The target is a phosphoglycerate mutase family protein from Vagococcus.

Target sequence: MFVYLIRHGQDDDQIRGGWSKSPLTPKGREEVHQLGRKFKELQIDHLYTSDLPRALETTAIFKTYQPEMPITDDPRLREMNNGLLEGMPNATAEKLYPNLYFRTLDWTEKYPEGESPELFYHRIIDTWEVLTKNSDGNICLVTHGGVINIILHHINKKAYSNKKTAYPIPTASLTKIDLRSGSHETFFCDSDH

Starting minibinder sequence: MSEEDPLEVPPDPDDDEWAEVIAEMRRRARDDDDDDDVWWIVFRWDPNGDAYVYPIRDRDDDR

Backbone model:
């Protein structure tokens, strides 16, 4: 049984992410087309997607290469809820919330009107267990870098911390996980990075 | 040596070590990019926790 994890295509990196509604850049759209073309032959029995616009746009593009693939929107696959900082220009966020980033939060410290790393971690682990337990076939998750890192720490039984990420997950990448062995590969097309 | 030979990643790499590995893969891809093939970078994690990085050439361009 394989699980495929797609990080959405490139979006605006001049604003804070999290629950931002930023769209894909033109480059991000092209990279997702490259991803779809490369992986058009993957056997994917069901795709679950974060319902944030950048993930939905990534899913829409990817689906054009596998038009019969069933899709479910799943808000549990969203990135860390950064509350009041969502979509905030980076310079404004630094002014209003100096030194407030995912990696600077204490484990139980919440973003204002958002999540803590602890809540985010447990939301993703619970979602992963539900989606993988209920599947008879190969599934694909279109989601975010923070989510994918939690999943990879989990399958490798490696202690997770919001202070340091262990796995590089570029935008418009696909990670193939063999659930039997726990091995995984991450693929990305390096055109401008 | 073959351009497809995996580059072994140091155990528990920090951000700088990851950046160096990625930069090396970018150099290998550009040095071989004298035709219109699409190049991919692959990070692989074996079940024992060892990590590798290698480029692959994708010849399935535009059908």
């Amino acid at each position: 049984m394989f699980v495929y994890l797609i990080r959405h295509g490139q979006d605006d990196d001049q604003i804070r992410g999290g629950w931002s509604k930023s769209p894909l850049t033109p480059k991000g759209r092209e990279e997702v087309h490259q991803l779809g073309r490369k992986f058009k032959e993957l056997q994917i029995d069901h795709l679950y997607t974060s319902d944030l616009p950048r993930a939905l746009e990534t899913t829409a593009i990817f689906k054009t290469y596998q038009p019969e693939m069933p899709i479910t929107d799943d808000p549990r696959l969203r990135e860390m809820n950064n509350g009041l900082l969502e979509g905030m220009p980076n310079a404004t966020a630094e002014k209003l919330y100096p030194n407030l980033y995912f990696r600077t939060l204490d484990w139980t410290e919440k973003y204002p009107e958002g999540e803590s790393p602890e809540l985010f971690y447990h939301r993703i682990i619970d979602t992963w267990e539900v989606l993988t337990k209920n599947s008879d076939g190969n599934i694909c998750l279109v989601t975010h870098g923070g989510v994918i890192n939690i999943i990879l720490h989990h399958i490798n039984k490696k202690a997770y911390s919001n202070k340091k990420t262990a796995y590089p997950i570029p935008t418009a990448s696909l990670t193939k996980i063999d659930l039997r062995s726990g091995s995984h590969e991450t693929f990305f097309c390096d055109s401008d990075h | 040596m073959s351009e497809e030979d995996p580059l072994e990643v140091p155990p528990d790499p920090d951000d700088d070590e990851w950046a160096e590995v990625i930069a090396e893969m970018r150099r290998r891809a550009r040095d071989d990019d004298d035709d219109d093939d699409v190049w991919w970078i692959v990070f692989r994690w074996d079940p024992n926790g060892d990590a590798y990085v290698y480029p692959i050439r994708d010849r399935d361009d535009d059908r």

All structures and outcomes here are computed predictions about the binding interface, not measurements.

Variant 1. With the starting design as the reference, what do P13K in a binder loop and I41V in its first strand do?

Result: Predicted binding is about the same, and neither edit is kept. Val41 retains the backbone hydrogen bond and packing that Ile41 has with target Phe188, but loses contact with Asp190. Position 13 only grazes the target as either proline or lysine. New contacts from binder Trp18 to target Ala166 and from binder Ile22 to target Phe188 may offset the loss.

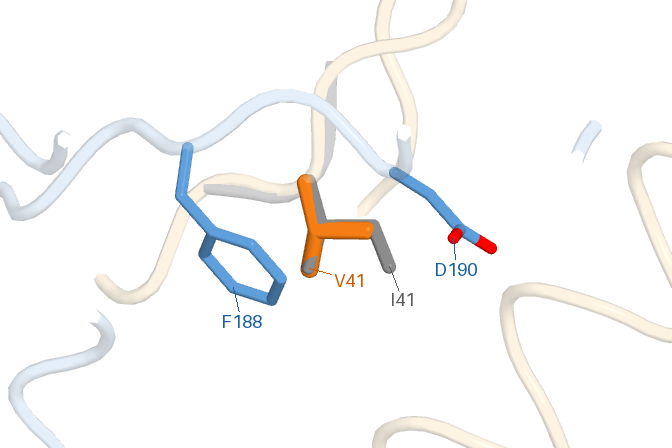
I41V beside target Phe188 and Asp190, with the old side chain in gray, the new one in orange and target residues in blue. Here and below, any dashes link polar atoms that lie close in one sampled model; the text counts only contacts that most of the models share.

Variant 2. What follows from pairing the loop edit D12H with F43L in the first strand?

Result: The pair is predicted to be harmless, and the reference stands. His12 replaces a salt bridge to target Lys158 with a hydrogen bond. The smaller Leu43 loses packing against target Pro170 and Thr186, yet keeps its backbone bond to Thr186 and still meets Pro168 and Phe188. The strand pairing apparently needs no aromatic ring here.

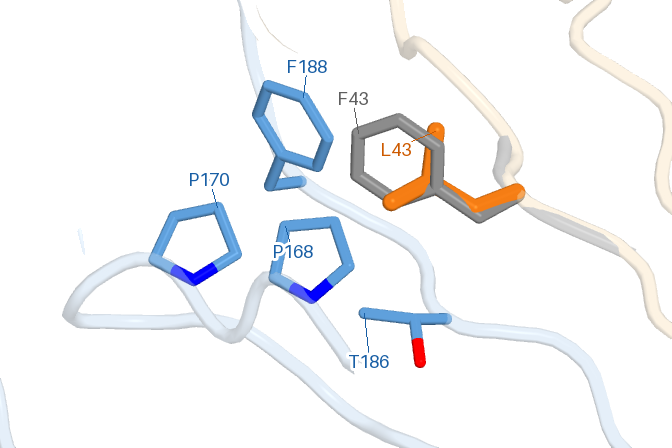
F43L with target Pro168, Pro170, Thr186 and Phe188.

Variant 3. Does D15E, which lengthens an acidic side chain in the first helix, make a difference?

Result: The calculation shows no real preference, so Asp15 stays. It has no steady target partner in this reference, and the longer glutamate only brushes target Arg103, probably too lightly to matter.

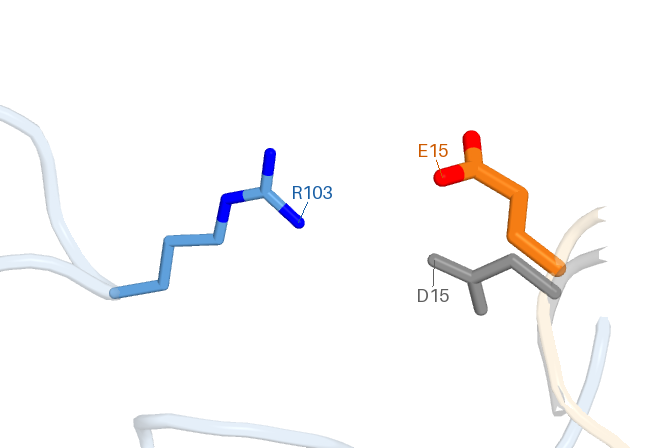
D15E near target Arg103.

Variant 4. How does the binder fare with R26Q in the first helix and I56T in the second strand?

Result: It is predicted to bind about as tightly as before, and both edits are dropped. Neutral Gln26 gives up the arginine's salt bridge to target Asp190, while Thr56 loses the isoleucine's faint contacts with target Lys38 and Phe187. The salt bridge therefore seems dispensable in this setting.

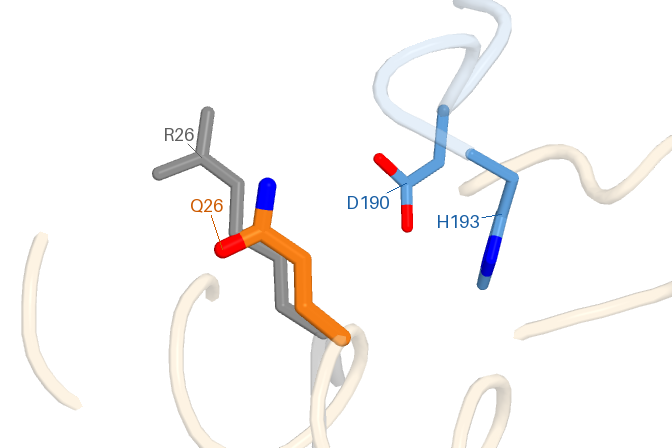
R26Q with target Asp190 and His193.

Variant 5. What happens when A29I in the first helix accompanies W40F in the first strand?

Result: This variant is predicted to bind more tightly and becomes the reference. Ile29 reaches target His193, where alanine has no steady contact. Phe40 covers the same target residues as the larger tryptophan: Gln34, Leu35, Lys38, Phe187, Phe188 and Cys189. Binder Arg30 and Asp33 also engage His193, and binder Ile22 settles against target Phe188. Better contact along the helix may explain the gain, but neither edit can be credited alone.

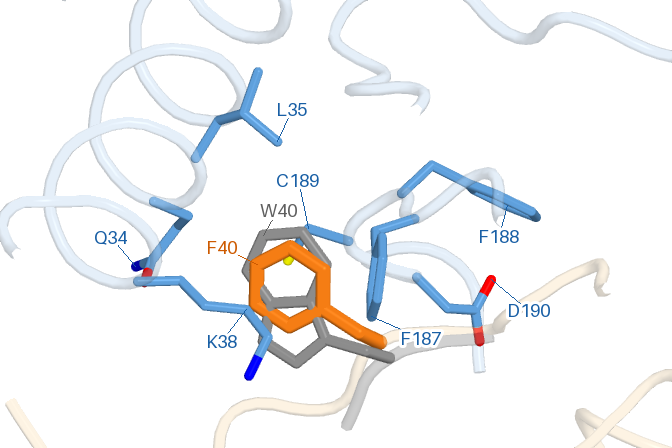
W40F among target Gln34, Leu35, Lys38, Phe187, Phe188 and Cys189.

Variant 6. What is the effect of the neighboring first-strand edits F40Y and I41A?

Result: They are strongly disfavored by the calculation and are discarded. The binder shifts, with Tyr40 leaving the phenylalanine's site and taking over Ile41's backbone bond to target Phe188. Ala41 now lies against target Phe187, and binder Ile29 loses target His193. The strand appears to slip by a residue. An added hydroxyl in a largely nonpolar site, the loss of isoleucine's bulk, or both could be responsible.

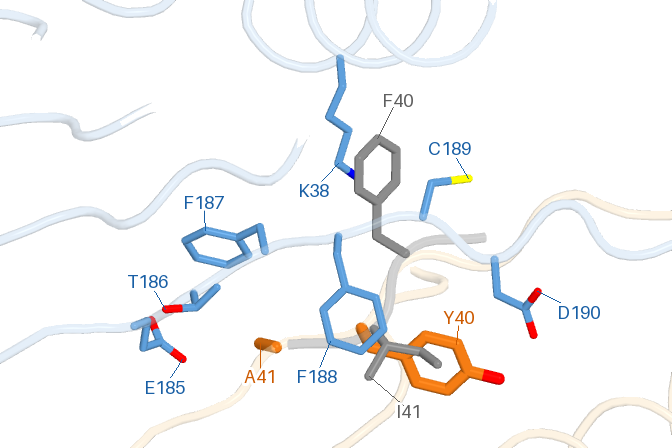
F40Y and I41A with target Lys38 and the stretch from Glu185 to Asp190.

Variant 7. What if two aromatic residues in the first strand are replaced, through W39N and F43M?

Result: Computed binding hardly moves, and the reference is retained. Flexible, nonpolar Met43 reproduces the phenylalanine's contacts. Asn39 keeps the backbone bond to target Asp190 but lacks the tryptophan's contact with target His193, which also parts from binder Arg26, Ile29 and Arg30. This casts doubt on His193 packing as the whole explanation for variant 5.

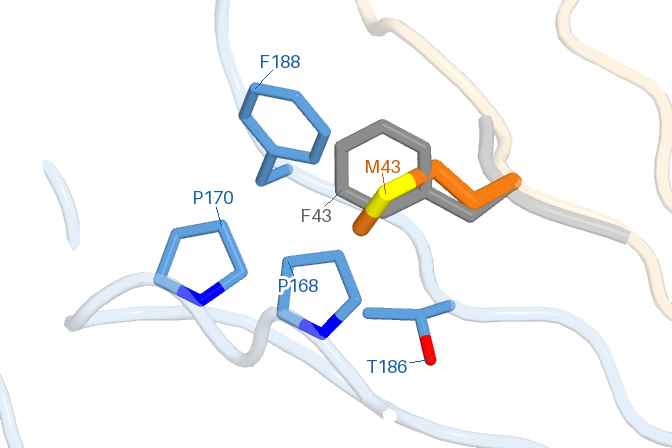
F43M with target Pro168, Pro170, Thr186 and Phe188.

Variant 8. How does W18H in the first helix compare with the reference?

Result: The variant is predicted to bind more weakly, so Trp18 stays. Histidine keeps the tryptophan's contact with target Pro168, adds one with Tyr167 and hydrogen-bonds to the Ala166 backbone. Elsewhere, binder Phe43 loses target Pro170, and binder Arg26 and Arg30 lose target His193. The local contacts do not explain the decline, though the larger ring may bury more nonpolar surface or support the helix better.

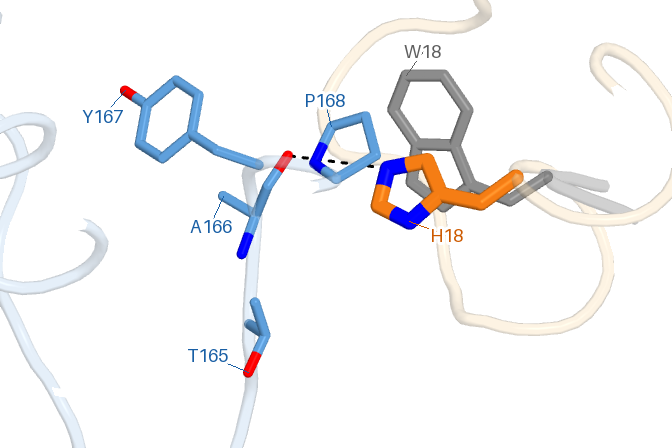
W18H beside target Thr165, Ala166, Tyr167 and Pro168.

Variant 9. What does the loop edit D33S do by itself?

Result: It is neutral in the calculation and is not adopted. The hydrogen bond from Asp33 to target His193 gives way to a glancing contact from serine. That bond seems to add little, perhaps because water competes for both partners.

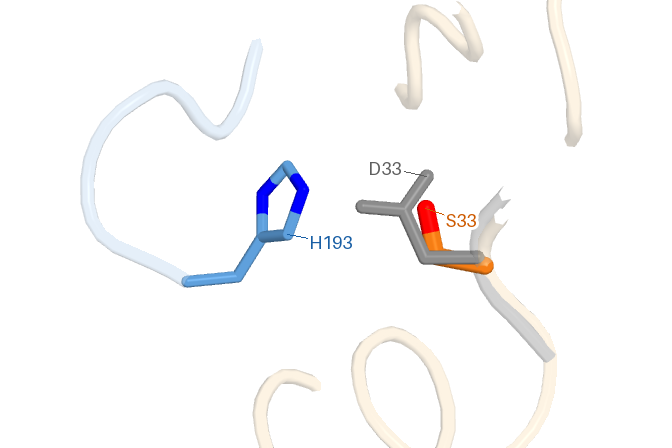
D33S near target His193.

Variant 10. What comes of putting a charge in the first strand with F43E, together with R63Q at the binder's C-terminus?

Result: Predicted binding stays roughly level, leaving the reference in place. Glu43 holds the backbone bond to target Thr186 and the contact with Phe188, while losing Pro168 and Pro170. Gln63 sheds only the arginine's marginal contacts with target Arg37 and Lys40. Binder Ile22, Arg26 and Ile29 also lose interactions, so the contacts do not readily explain this tolerance, although preserved strand pairing may help.

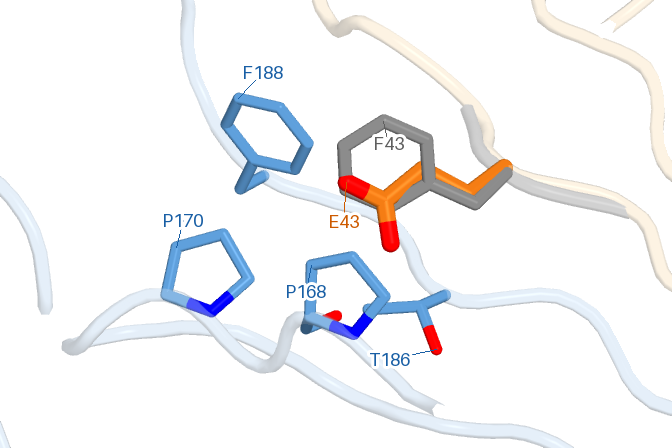
F43E with target Pro168, Pro170, Thr186 and Phe188.

Variant 11. Does an aromatic residue at the C-terminus, R63F, alter the prediction?

Result: The edit is predicted to be neither helpful nor harmful and is left behind. Arginine only skims target Arg37 and Lys40, and phenylalanine finds no lasting partner. A nonpolar ring presumably offers little without a surface to cover.

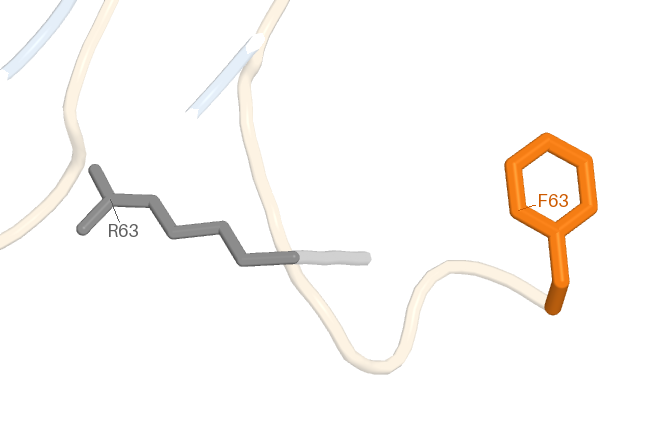
R63F, with the old binder laid onto the new pose and no target residue close enough to draw.

Variant 12. What about R63K, which keeps the positive charge at that position?

Result: The calculation rates it about equal to the reference, which keeps Arg63. Lysine makes no steady target contact. With glutamine and phenylalanine behaving alike, this end of the binder appears to lie outside the working interface.

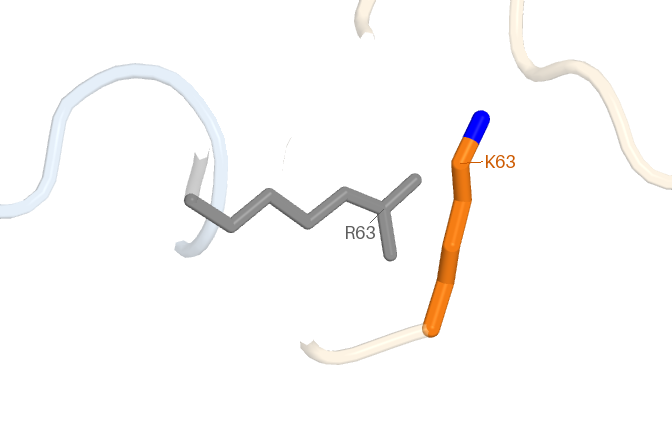
R63K, with the old binder overlaid on the new pose and no target residue near enough to show.

Variant 13. How does the design respond to losing two acidic residues, through D15H in the first helix and D58I in the second strand?

Result: Expected binding is essentially unchanged, and neither edit carries forward. In this reference Asp15 forms a salt bridge with target Arg103, which histidine loses. Ile58 makes lighter contact with target Lys38 than aspartate does. Neither acidic side chain seems essential.

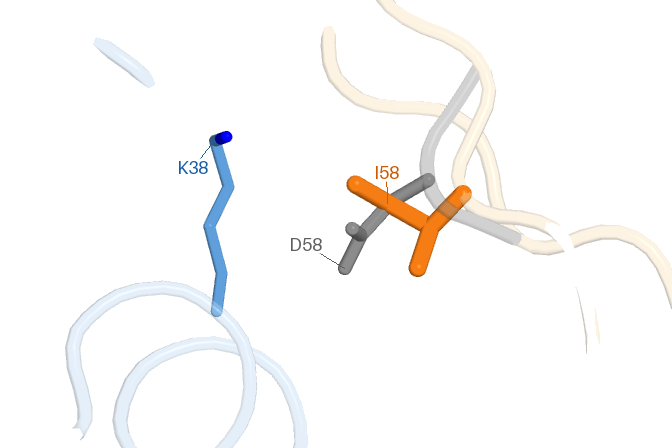
D58I beside target Lys38.

Variant 14. What do R26M and I29E do together in the first helix?

Result: The combination is predicted to be harmful and is set aside. Met26 still meets target His193 but cannot form the arginine's salt bridges to Asp190 and Asp192. Glu29 loses the isoleucine's contact with His193. Removing a positive charge and adding a negative one plausibly suits this acidic target tail poorly. Since variant 4 tolerates losing Arg26 in the starting design, the broken salt bridges may not be the whole cause.

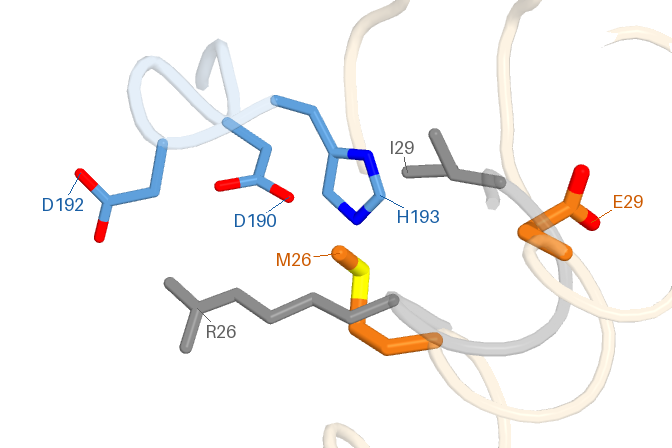
R26M and I29E with target Asp190, Asp192 and His193.

Variant 15. What happens when F40L puts an aliphatic side chain in place of a first-strand ring?

Result: The calculation disfavors it, and Phe40 remains. Leucine still meets target Lys38, Phe187, Phe188 and Cys189 and adds Phe39, but no longer reaches Gln34 or Leu35. Both phenylalanine and tryptophan touch those helix residues, suggesting that a broad ring better fills the space between the target's helix and strand.

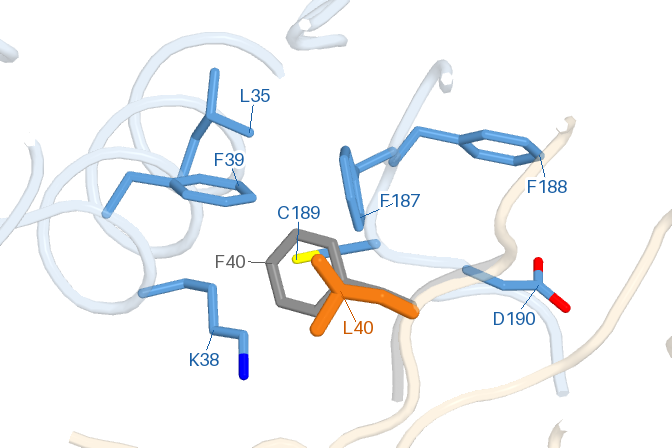
F40L among target Leu35, Lys38, Phe39, Phe187, Phe188 and Cys189.

Variant 16. Does swapping a branched side chain for an unbranched one, I22M in the first helix, matter?

Result: The swap is predicted to be harmless but is not kept. Both side chains rest against target Phe188, so either nonpolar shape seems adequate. Binder Asp15 loses target Arg103, and binder Arg26 and Arg30 lose target His193, at no evident net cost.

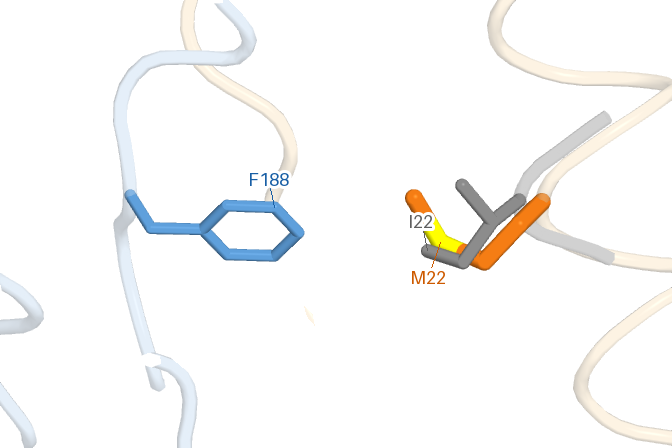
I22M beside target Phe188.

Variant 17. What is the outcome of combining the loop edit D33S with F43N in the first strand?

Result: This variant is predicted to bind far more weakly and is rejected. The binder cannot be placed on the target with confidence, so there are no reliable new contacts to interpret. Because D33S alone is neutral, suspicion falls on F43N or the combination. Polarity alone is an unlikely cause, since variants with leucine, methionine and even glutamate at position 43 hold up. Asparagine is short and tends to suit strands poorly, so it may upset the pairing with target Thr186.

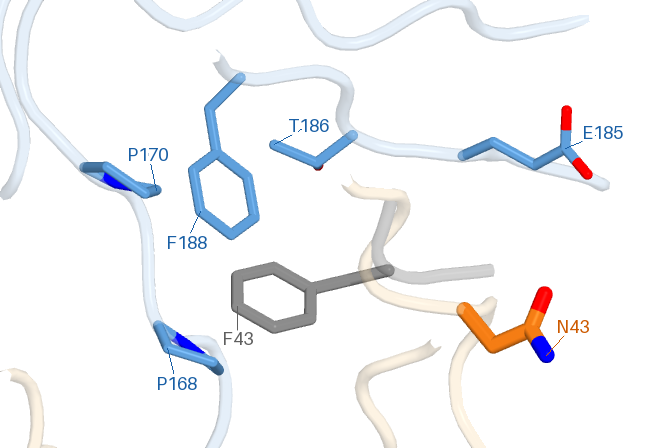
F43N with target Pro168, Pro170, Glu185, Thr186 and Phe188.

Variant 18. How does the binder fare when D12Y exchanges an acidic loop residue for an aromatic one?

Result: The edit is predicted to be helpful and enters the reference. Asp12's salt bridge to target Lys158 is replaced by tyrosine packing against Lys158, Ala166 and Tyr167. Binder Pro13 gains contact with target Pro168, as does binder Trp18 with target Phe188. A ring can lie along lysine's hydrocarbon chain and against another aromatic, and this broader burial probably outweighs the lost bridge and the contacts given up by binder Asp15, Arg30 and Asp33. The smaller histidine in variant 2 only hydrogen-bonds to Lys158.

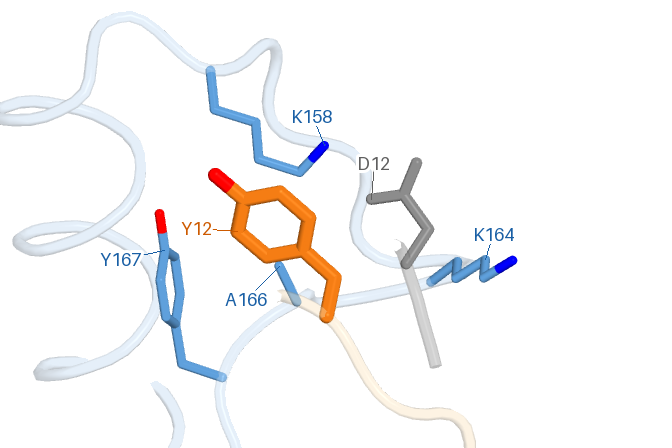
D12Y with target Lys158, Lys164, Ala166 and Tyr167.

The best design overall is variant 18, carrying D12Y, A29I and W40F. It is predicted to bind far more tightly than the starting design, and its interface is modelled with confidence.

Final sequence: MSEEDPLEVPPYPDDDEWAEVIAEMRRRIRDDDDDDDVWFIVFRWDPNGDAYVYPIRDRDDDR

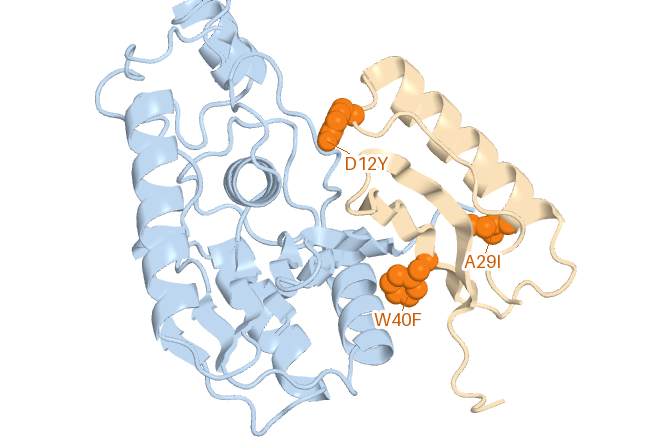
The whole final complex, with the target in pale blue, the binder in pale orange and side chains that differ from the start as orange spheres.

Against this target, the predictions favor a binder strand paired with the target's C-terminal segment, with backbone hydrogen bonds from binder Trp39, Ile41, Phe43 and Trp45 to target Asp190, Phe188, Thr186 and His184, respectively. Along that strand they favor phenylalanine at position 40, spanning the gap to target Gln34 and Leu35, and a branched nonpolar residue at 41. Position 43 accepts several medium or long side chains.

Around the strand, the calculation prefers large aromatics at binder positions 12 and 18, covering target Lys158 and the loop from Ala166 to Pro168. Isoleucine or methionine at binder position 22 suits target Phe188, and binder Arg26 with Ile29 suits the tail from Asp190 to His193. The edits tried at binder positions 15, 58 and 63 make little predicted difference, nor does D33S alone.

The changes to avoid, by these predictions, are shrinking binder Trp18 to histidine or Phe40 to leucine, making the helix more negative opposite the acidic tail with R26M and I29E, and above all the pairs that appear to unsettle the strand: F40Y with I41A, and F43N with D33S.